# Side-chain edits in a minibinder against a Nostocales protein

The target is an integrase zinc-binding domain-containing protein from Nostocales, possibly one domain of it.

Target sequence: MSEQHLEVLSIKRSHDSSDGSLLQFLREHEKKISGRGLTKIVLNTLRTYWWPNVLKRQGADKNTLEIAVMYSVSHLEIQISLLKHLLK

Starting binder sequence: SEEAMVEMFKIAIKKVIKRAKKTGDKDLKEVGDILKDMKKAFKKGDDDEYRKQLKKLVKVFNDADFSVETLILLYNNLNDFEEEYIKYLQ

Modelled complex:
Amino acid sequence: MSEQHLEVLSIKRSHDSSDGSLLQFLREHEKKISGRGLTKIVLNTLRTYWWPNVLKRQGADKNTLEIAVMYSVSHLEIQISLLKHLLK
Amino acid sequence: SEEAMVEMFKIAIKKVIKRAKKTGDKDLKEVGDILKDMKKAFKKGDDDEYRKQLKKLVKVFNDADFSVETLILLYNNLNDFEEEYIKYLQ
Repeated sequence: MSEQHLEVLSIKRSHDSSDGSLLQFLREHEKKISGRGLTKIVLNTLRTYWWPNVLKRQGADKNTLEIAVMYSVSHLEIQISLLKHLLK
Repeated sequence: SEEAMVEMFKIAIKKVIKRAKKTGDKDLKEVGDILKDMKKAFKKGDDDEYRKQLKKLVKVFNDADFSVETLILLYNNLNDFEEEYIKYLQ
């Protein structure tokens, strides 16, 4: 029976800092819209930026890598559109 | 599992088509049609067609002028899709 190893990411920022404001916003905002907790929101964002690179390092074939890239590009296009709406 | 992916497609298609009908959003209707073709490609195991349809989806997201409410719907669906697809590959 193999031992399970967990990867941990811990982010602590002062409530008064700009990073603290970001974390507070993410916890409140995404919970209202998606019903997801902060962990899921952070992981989804990190996956968009980095998952294709993880797959490349793992030796994924070209088709698998291209699909992952297309998912990431789709997320980024949606985010670009949402950002543009902030200026309207 | 394959069955979980197919169910995810069915749910996403239903939500997208329902909103497209409610809003008259032709671009969102196209998203729904692309999702149907992606589901067909997935069930056939046709990775090339799946990738082709996903590229079309990227283009619609780039070109269309969706409302914020629609963008949030697409954001949530895309996250659910990718999470399930990653599980399927494992």

All structures and outcomes here are computed predictions, not measurements.

## Round 1: F61L and Y75R

With F61L and Y75R in place, the binder is predicted to bind far better. On binder helix 3, Leu61 keeps the phenylalanine's contacts with target Ser74 and Ile78. On helix 4, Tyr75 only grazes the target, whereas Arg75 forms a salt bridge with target Glu30 and rests against Leu82. That charge pair may explain the gain, although the two edits are not separated. This variant becomes the current lead.

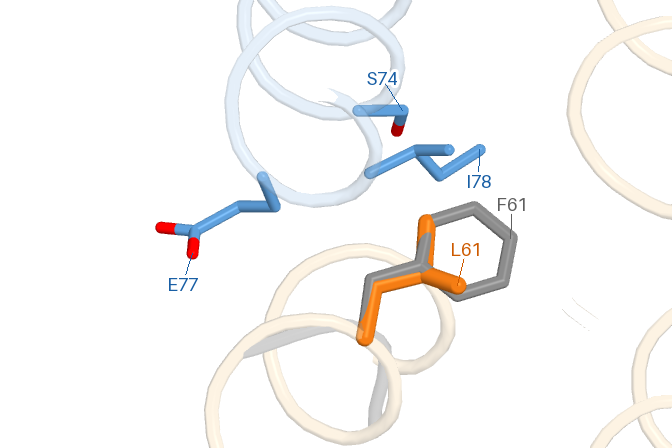
F61L, with the old side chain gray, the new one orange, and target Ser74, Glu77 and Ile78 blue. Each close-up shows one of several predicted models, with close polar atoms joined by dashes; the text follows the consensus of the predictions, so the two can differ.

## Round 2: L61M

Per the model, L61M probably impairs recognition of the target. Methionine keeps target Ile78 but loses Ser74, suggesting that branched leucine fits better than a flexible, unbranched chain. Leu61 stays.

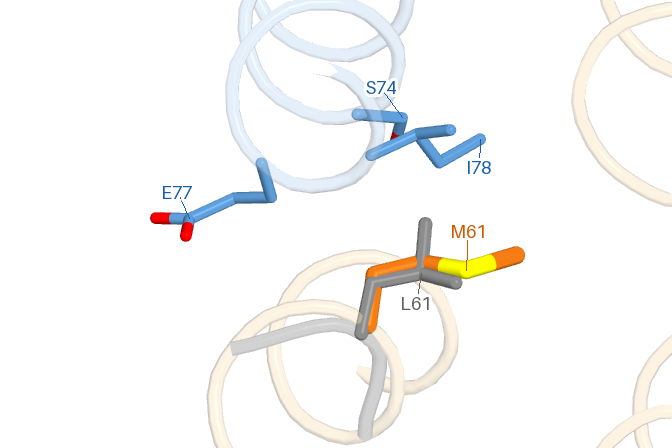
L61M beside target Ser74, Glu77 and Ile78.

## Round 3: R51E

With R51E, predicted binding comes out far weaker than for the current lead. Arg51, on binder helix 3, pairs with target Glu66, hydrogen-bonds to Asn63 and touches Ile67 and Met70. The variant cannot be placed reliably, so repulsion between the two glutamates is only an inference. The edit is dropped.

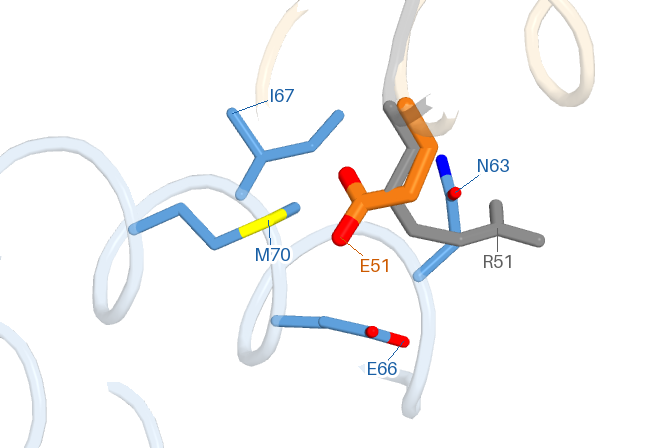
R51E laid onto the earlier design's pose, near target Asn63, Glu66, Ile67 and Met70.

## Round 4: N79S and E82Y

Carrying N79S and E82Y, the binder is expected to bind about as well. On binder helix 4, Ser79 largely gives up asparagine's contacts with target Asn44 and His75. Glu82 meets target Arg47, Tyr71 and His75; tyrosine trades Arg47 for Trp51 and hydrogen-bonds to Ser72 and the Ala68 backbone. Gains and losses may cancel, and neither edit is kept.

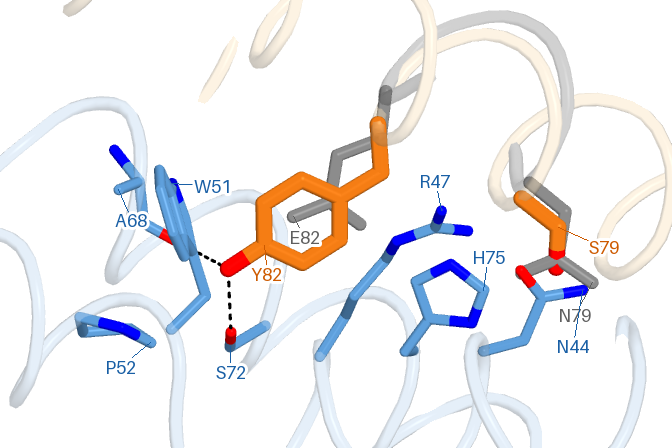
N79S and E82Y among target Asn44, Arg47, Trp51, Ala68, Ser72 and His75.

## Round 5: L78F

The model suggests that L78F impairs recognition. Leu78, on binder helix 4, nestles against target Tyr71, Ser74 and His75. Phenylalanine loses Tyr71, and binder Asn79 slips off target His75, so the ring may sit awkwardly here. Leu78 stays.

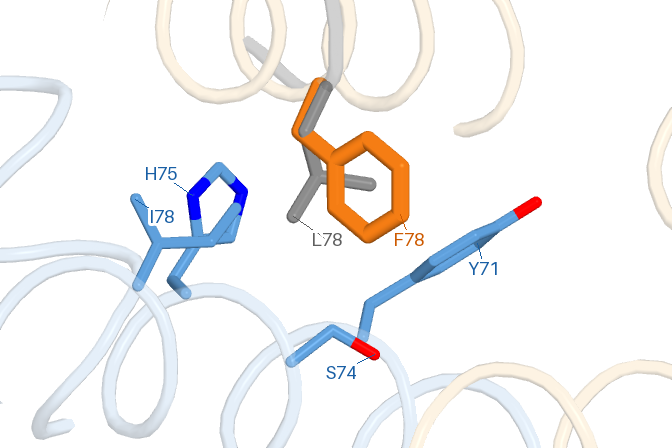
L78F with target Tyr71, Ser74, His75 and Ile78.

## Round 6: L71F and F81W

With L71F and F81W, computed binding is weaker. On binder helix 4, Phe71 keeps leucine's contacts with target Ile78, Ser81 and Leu82 and adds His85, while either ring at position 81 only skims target Tyr71. Binder Asp47 loses its hydrogen bond to target Asn63. Extra bulk at either site could be responsible, and both edits are dropped.

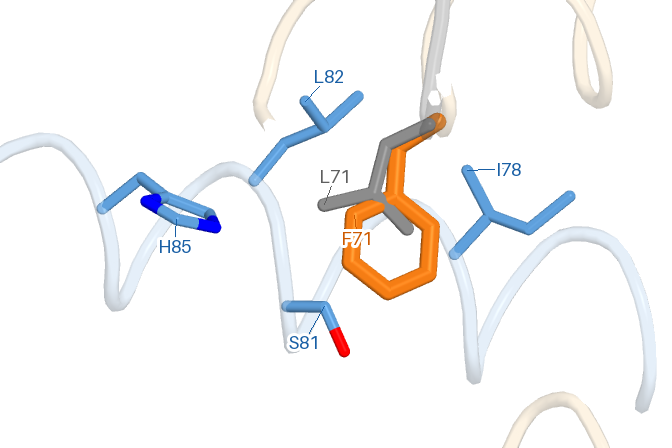
L71F against target Ile78, Ser81, Leu82 and His85.

## Round 7: L74Y and N76R

With L74Y and N76R in place, the binder is predicted to bind far worse. Both helix 4 positions begin with little target contact. Tyr74 now meets target Ile78, and Arg76 reaches target Ser34 and the backbone of Lys31 and Lys32. However, binder Arg75 loses target Glu30 and Leu82, which may outweigh the additions. Neither edit is kept.

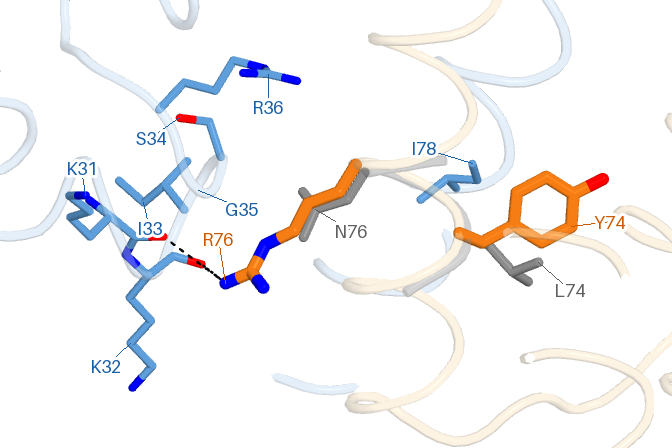
L74Y and N76R near target Lys31, Lys32, Ser34, Arg36 and Ile78.

## Round 8: V58L

Per the model, V58L probably weakens recognition. Val58, on binder helix 3, lies against target Met70 and Val73; leucine exchanges Met70 for Ser74. The site seems to suit the shorter side chain, and Val58 stays.

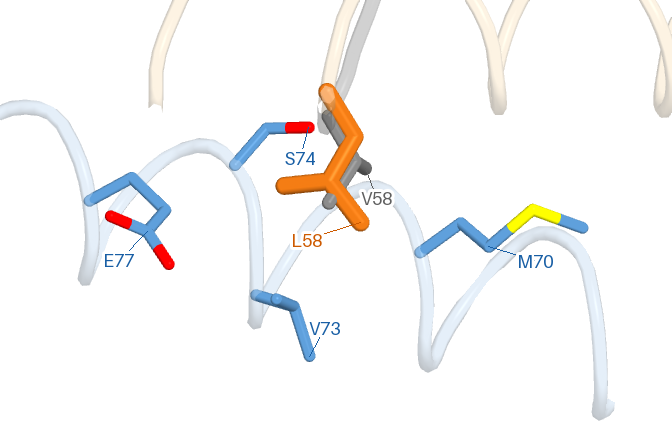
V58L beside target Met70, Val73, Ser74 and Glu77.

## Round 9: F81Q and E82G

With F81Q and E82G, modelled binding about equals that of the current lead. Binder position 81 remains peripheral, and glycine gives up glutamate's contacts with target Arg47, Tyr71 and His75. New contacts elsewhere, including binder Glu83 with target Arg47, may compensate. The current lead is unchanged.

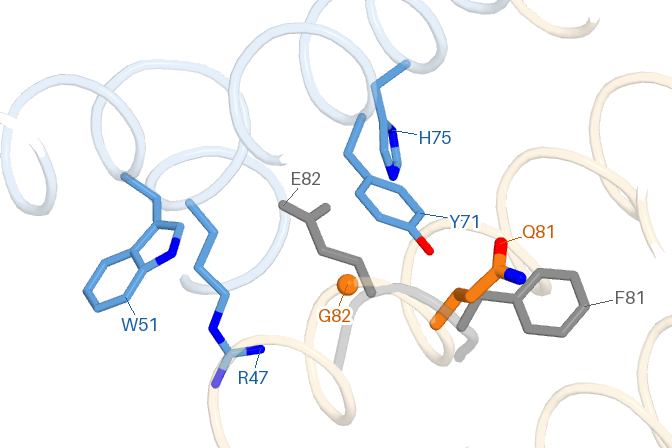
F81Q and E82G with target Arg47, Trp51, Tyr71 and His75.

## Round 10: V58H

Carrying V58H, the binder is expected to bind worse. Histidine keeps target Val73 and reaches Glu77 but, like leucine, loses Met70. This supports a preference for a compact residue, so Val58 remains.

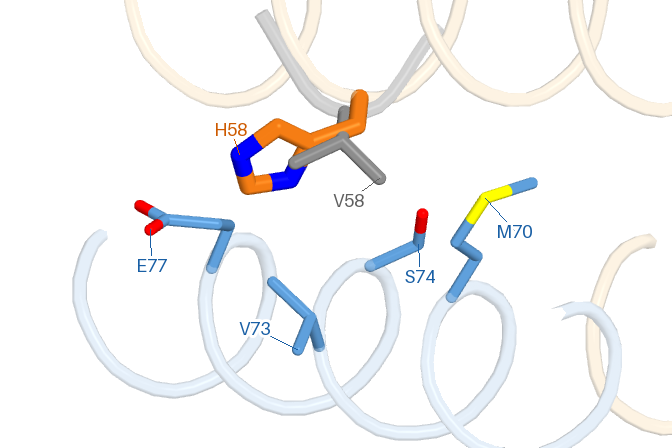
V58H beside target Met70, Val73, Ser74 and Glu77.

## Round 11: R75T

The model indicates that R75T impairs recognition. Short, neutral threonine loses the salt bridge to target Glu30 and the contact with Leu82, merely brushing His75 and Ile78. This single edit supports a contribution from Arg75 itself, which stays.

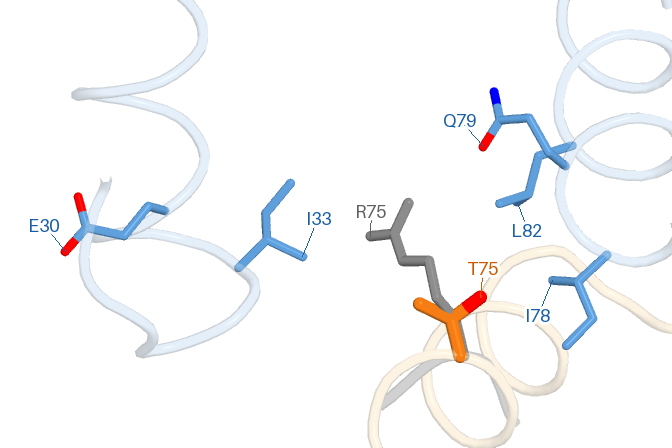
R75T near target Glu30, Ile33, Ile78, Gln79 and Leu82.

## Round 12: R51I

With R51I, predicted binding comes out stronger. Isoleucine gives up the salt bridge to target Glu66 but still lies against Asn63, Glu66 and Ile67. Binder Val58 and Leu61 also gain target Ser74 and Glu77, respectively. Nonpolar packing apparently serves well here, so glutamate's earlier penalty more likely reflects its negative charge than the missing bridge. Ile51 joins the current lead.

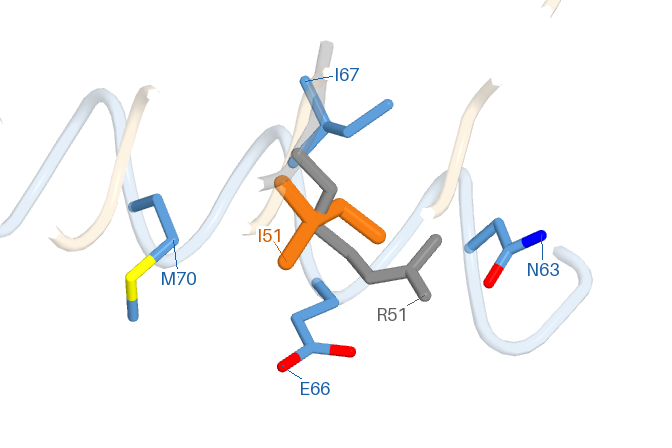
R51I against target Asn63, Glu66, Ile67 and Met70.

## Round 13: R75I and L78Y

With R75I and L78Y in place, the binder is predicted to bind far worse. Ile75 touches target His75, Ile78, Gln79 and Leu82, and Tyr78 adds target Ile78 to leucine's contacts. Yet the bridge to target Glu30 disappears, as does binder Glu82's hydrogen bond to target His75. Earlier single edits suggest that both the lost arginine and the large ring could hurt. Both edits are dropped.

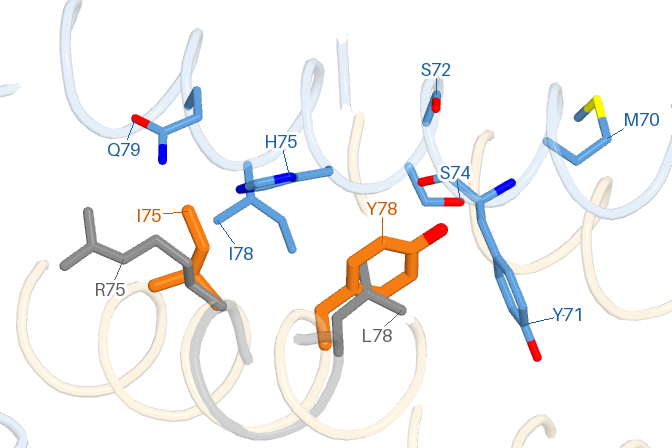
R75I and L78Y among target Tyr71, Ser74, His75, Ile78 and Gln79.

## Round 14: L78H

Per the model, L78H probably leaves recognition intact. Histidine keeps leucine's partners, adds target Ile78 and hydrogen-bonds to Ser74, while binder Asn79 and Glu82 lose interactions with target His75. This smaller, polar ring may fit more easily than phenylalanine, but Leu78 stays.

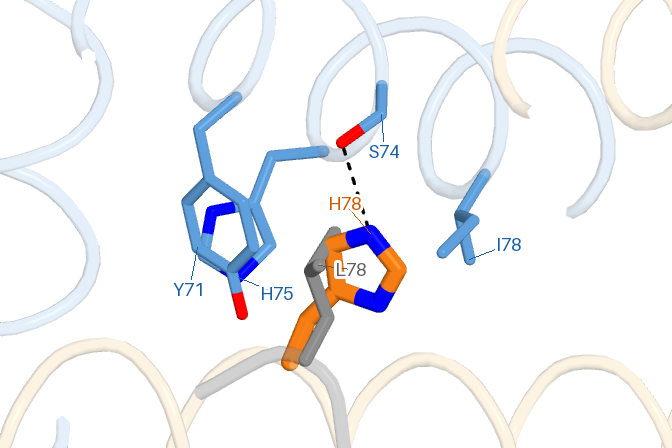
L78H with target Tyr71, Ser74, His75 and Ile78.

## Round 15: F66T

With F66T, computed binding is weaker than for the current lead. This binder loop position hydrogen-bonds through its backbone to target His85 either way, so its own contacts do not explain the result. Phe66 is retained.

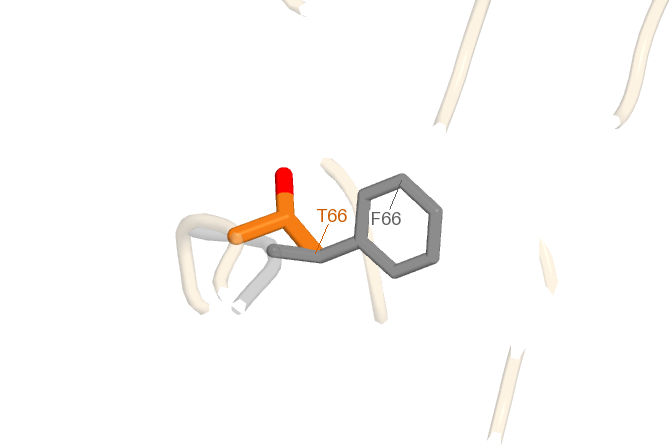
F66T, with no target residue near enough to draw.

## Round 16: L54F and E82W

Carrying L54F and E82W, the binder is expected to bind about the same. On binder helix 3, Phe54 keeps target Met70 and Tyr71 but loses Ile67. Trp82 gives up the hydrogen bond to target His75 and spreads onto Thr48, Trp51 and Ser72. These changes may offset each other, and neither edit is kept.

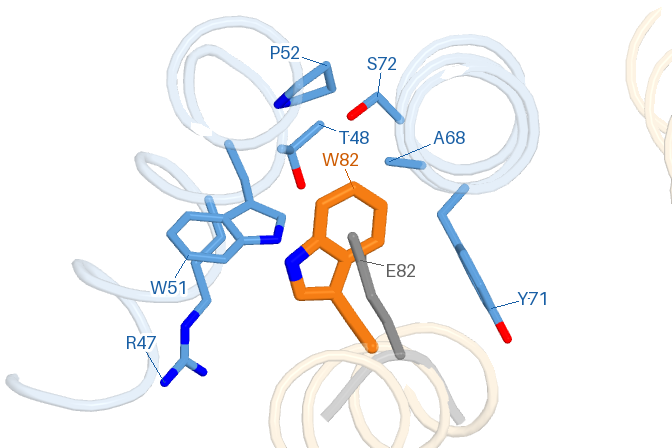
E82W among target Arg47, Thr48, Trp51, Tyr71 and Ser72.

## Round 17: F81L

The model suggests that F81L enhances recognition. Both side chains only graze target Tyr71, so direct contact does not explain the gain. Binder Asn79 acquires a hydrogen bond to target His75 while some packing elsewhere is lost, perhaps because helix 4 settles differently. Leu81 joins the current lead.

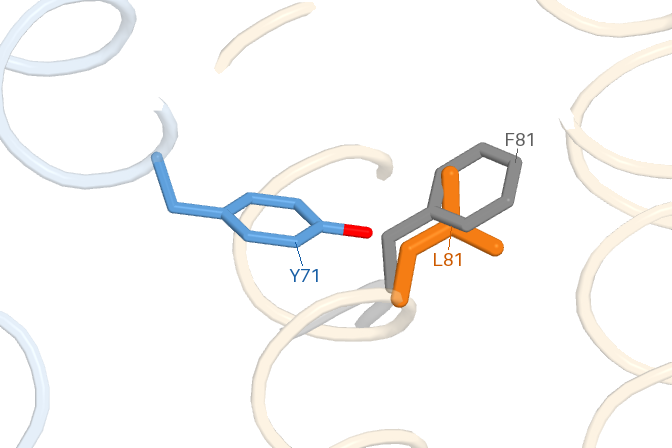
F81L beside target Tyr71.

## Round 18: A12V and N76D

With A12V and N76D, predicted binding comes out about equal. Position 12, on binder helix 1, makes no lasting target contact with either residue. Asp76 trades asparagine's hydrogen bond to the target Ser34 backbone for a salt bridge with Arg36, possibly an even exchange. Neither edit is kept.

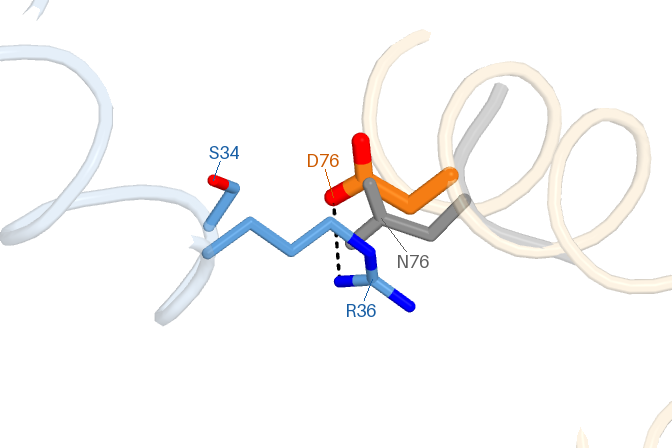
N76D near target Ser34 and Arg36.

## The resulting design

The best design of the series carries R51I, F61L, Y75R and F81L, and is predicted to bind far better than the starting binder.

Its sequence: SEEAMVEMFKIAIKKVIKRAKKTGDKDLKEVGDILKDMKKAFKKGDDDEYIKQLKKLVKVLNDADFSVETLILLRNNLNDLEEEYIKYLQ

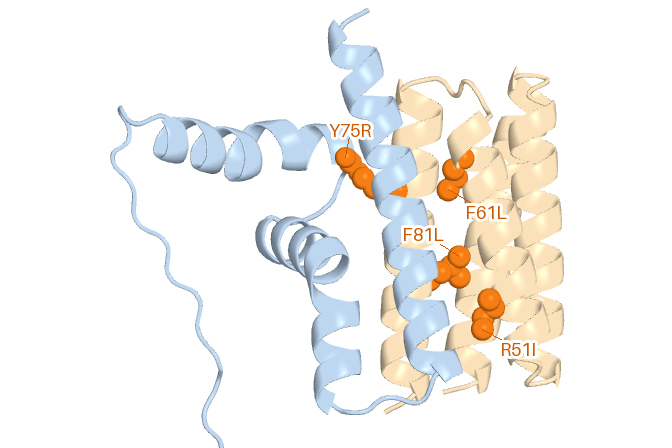
The whole complex, with the target pale blue, the binder pale orange and side chains that differ from the start as orange spheres.

## What this target wants from a binder

The predictions favor a largely nonpolar face on binder helices 3 and 4, where Ile51, Leu54, Val58, Leu61 and Leu71 follow the target helix from Asn63 to Leu82. Around it, binder Arg75, Asp80, Glu83 and Asp65 pair with target Glu30, Arg36, Lys40 and Lys88, respectively, although only Arg75 is probed by edits.

The preferred binder residues are aliphatic at 51, 61 and 81, compact at 58, and long and positive at 75, with leucine or histidine at 78 and phenylalanine at 66. Position 82 appears tolerant, though it changes only alongside other edits.

The predictions argue against negative charge at binder position 51, larger residues at 58, methionine at 61, phenylalanine at 78, and extra contacts that come at the cost of the salt bridge to target Glu30.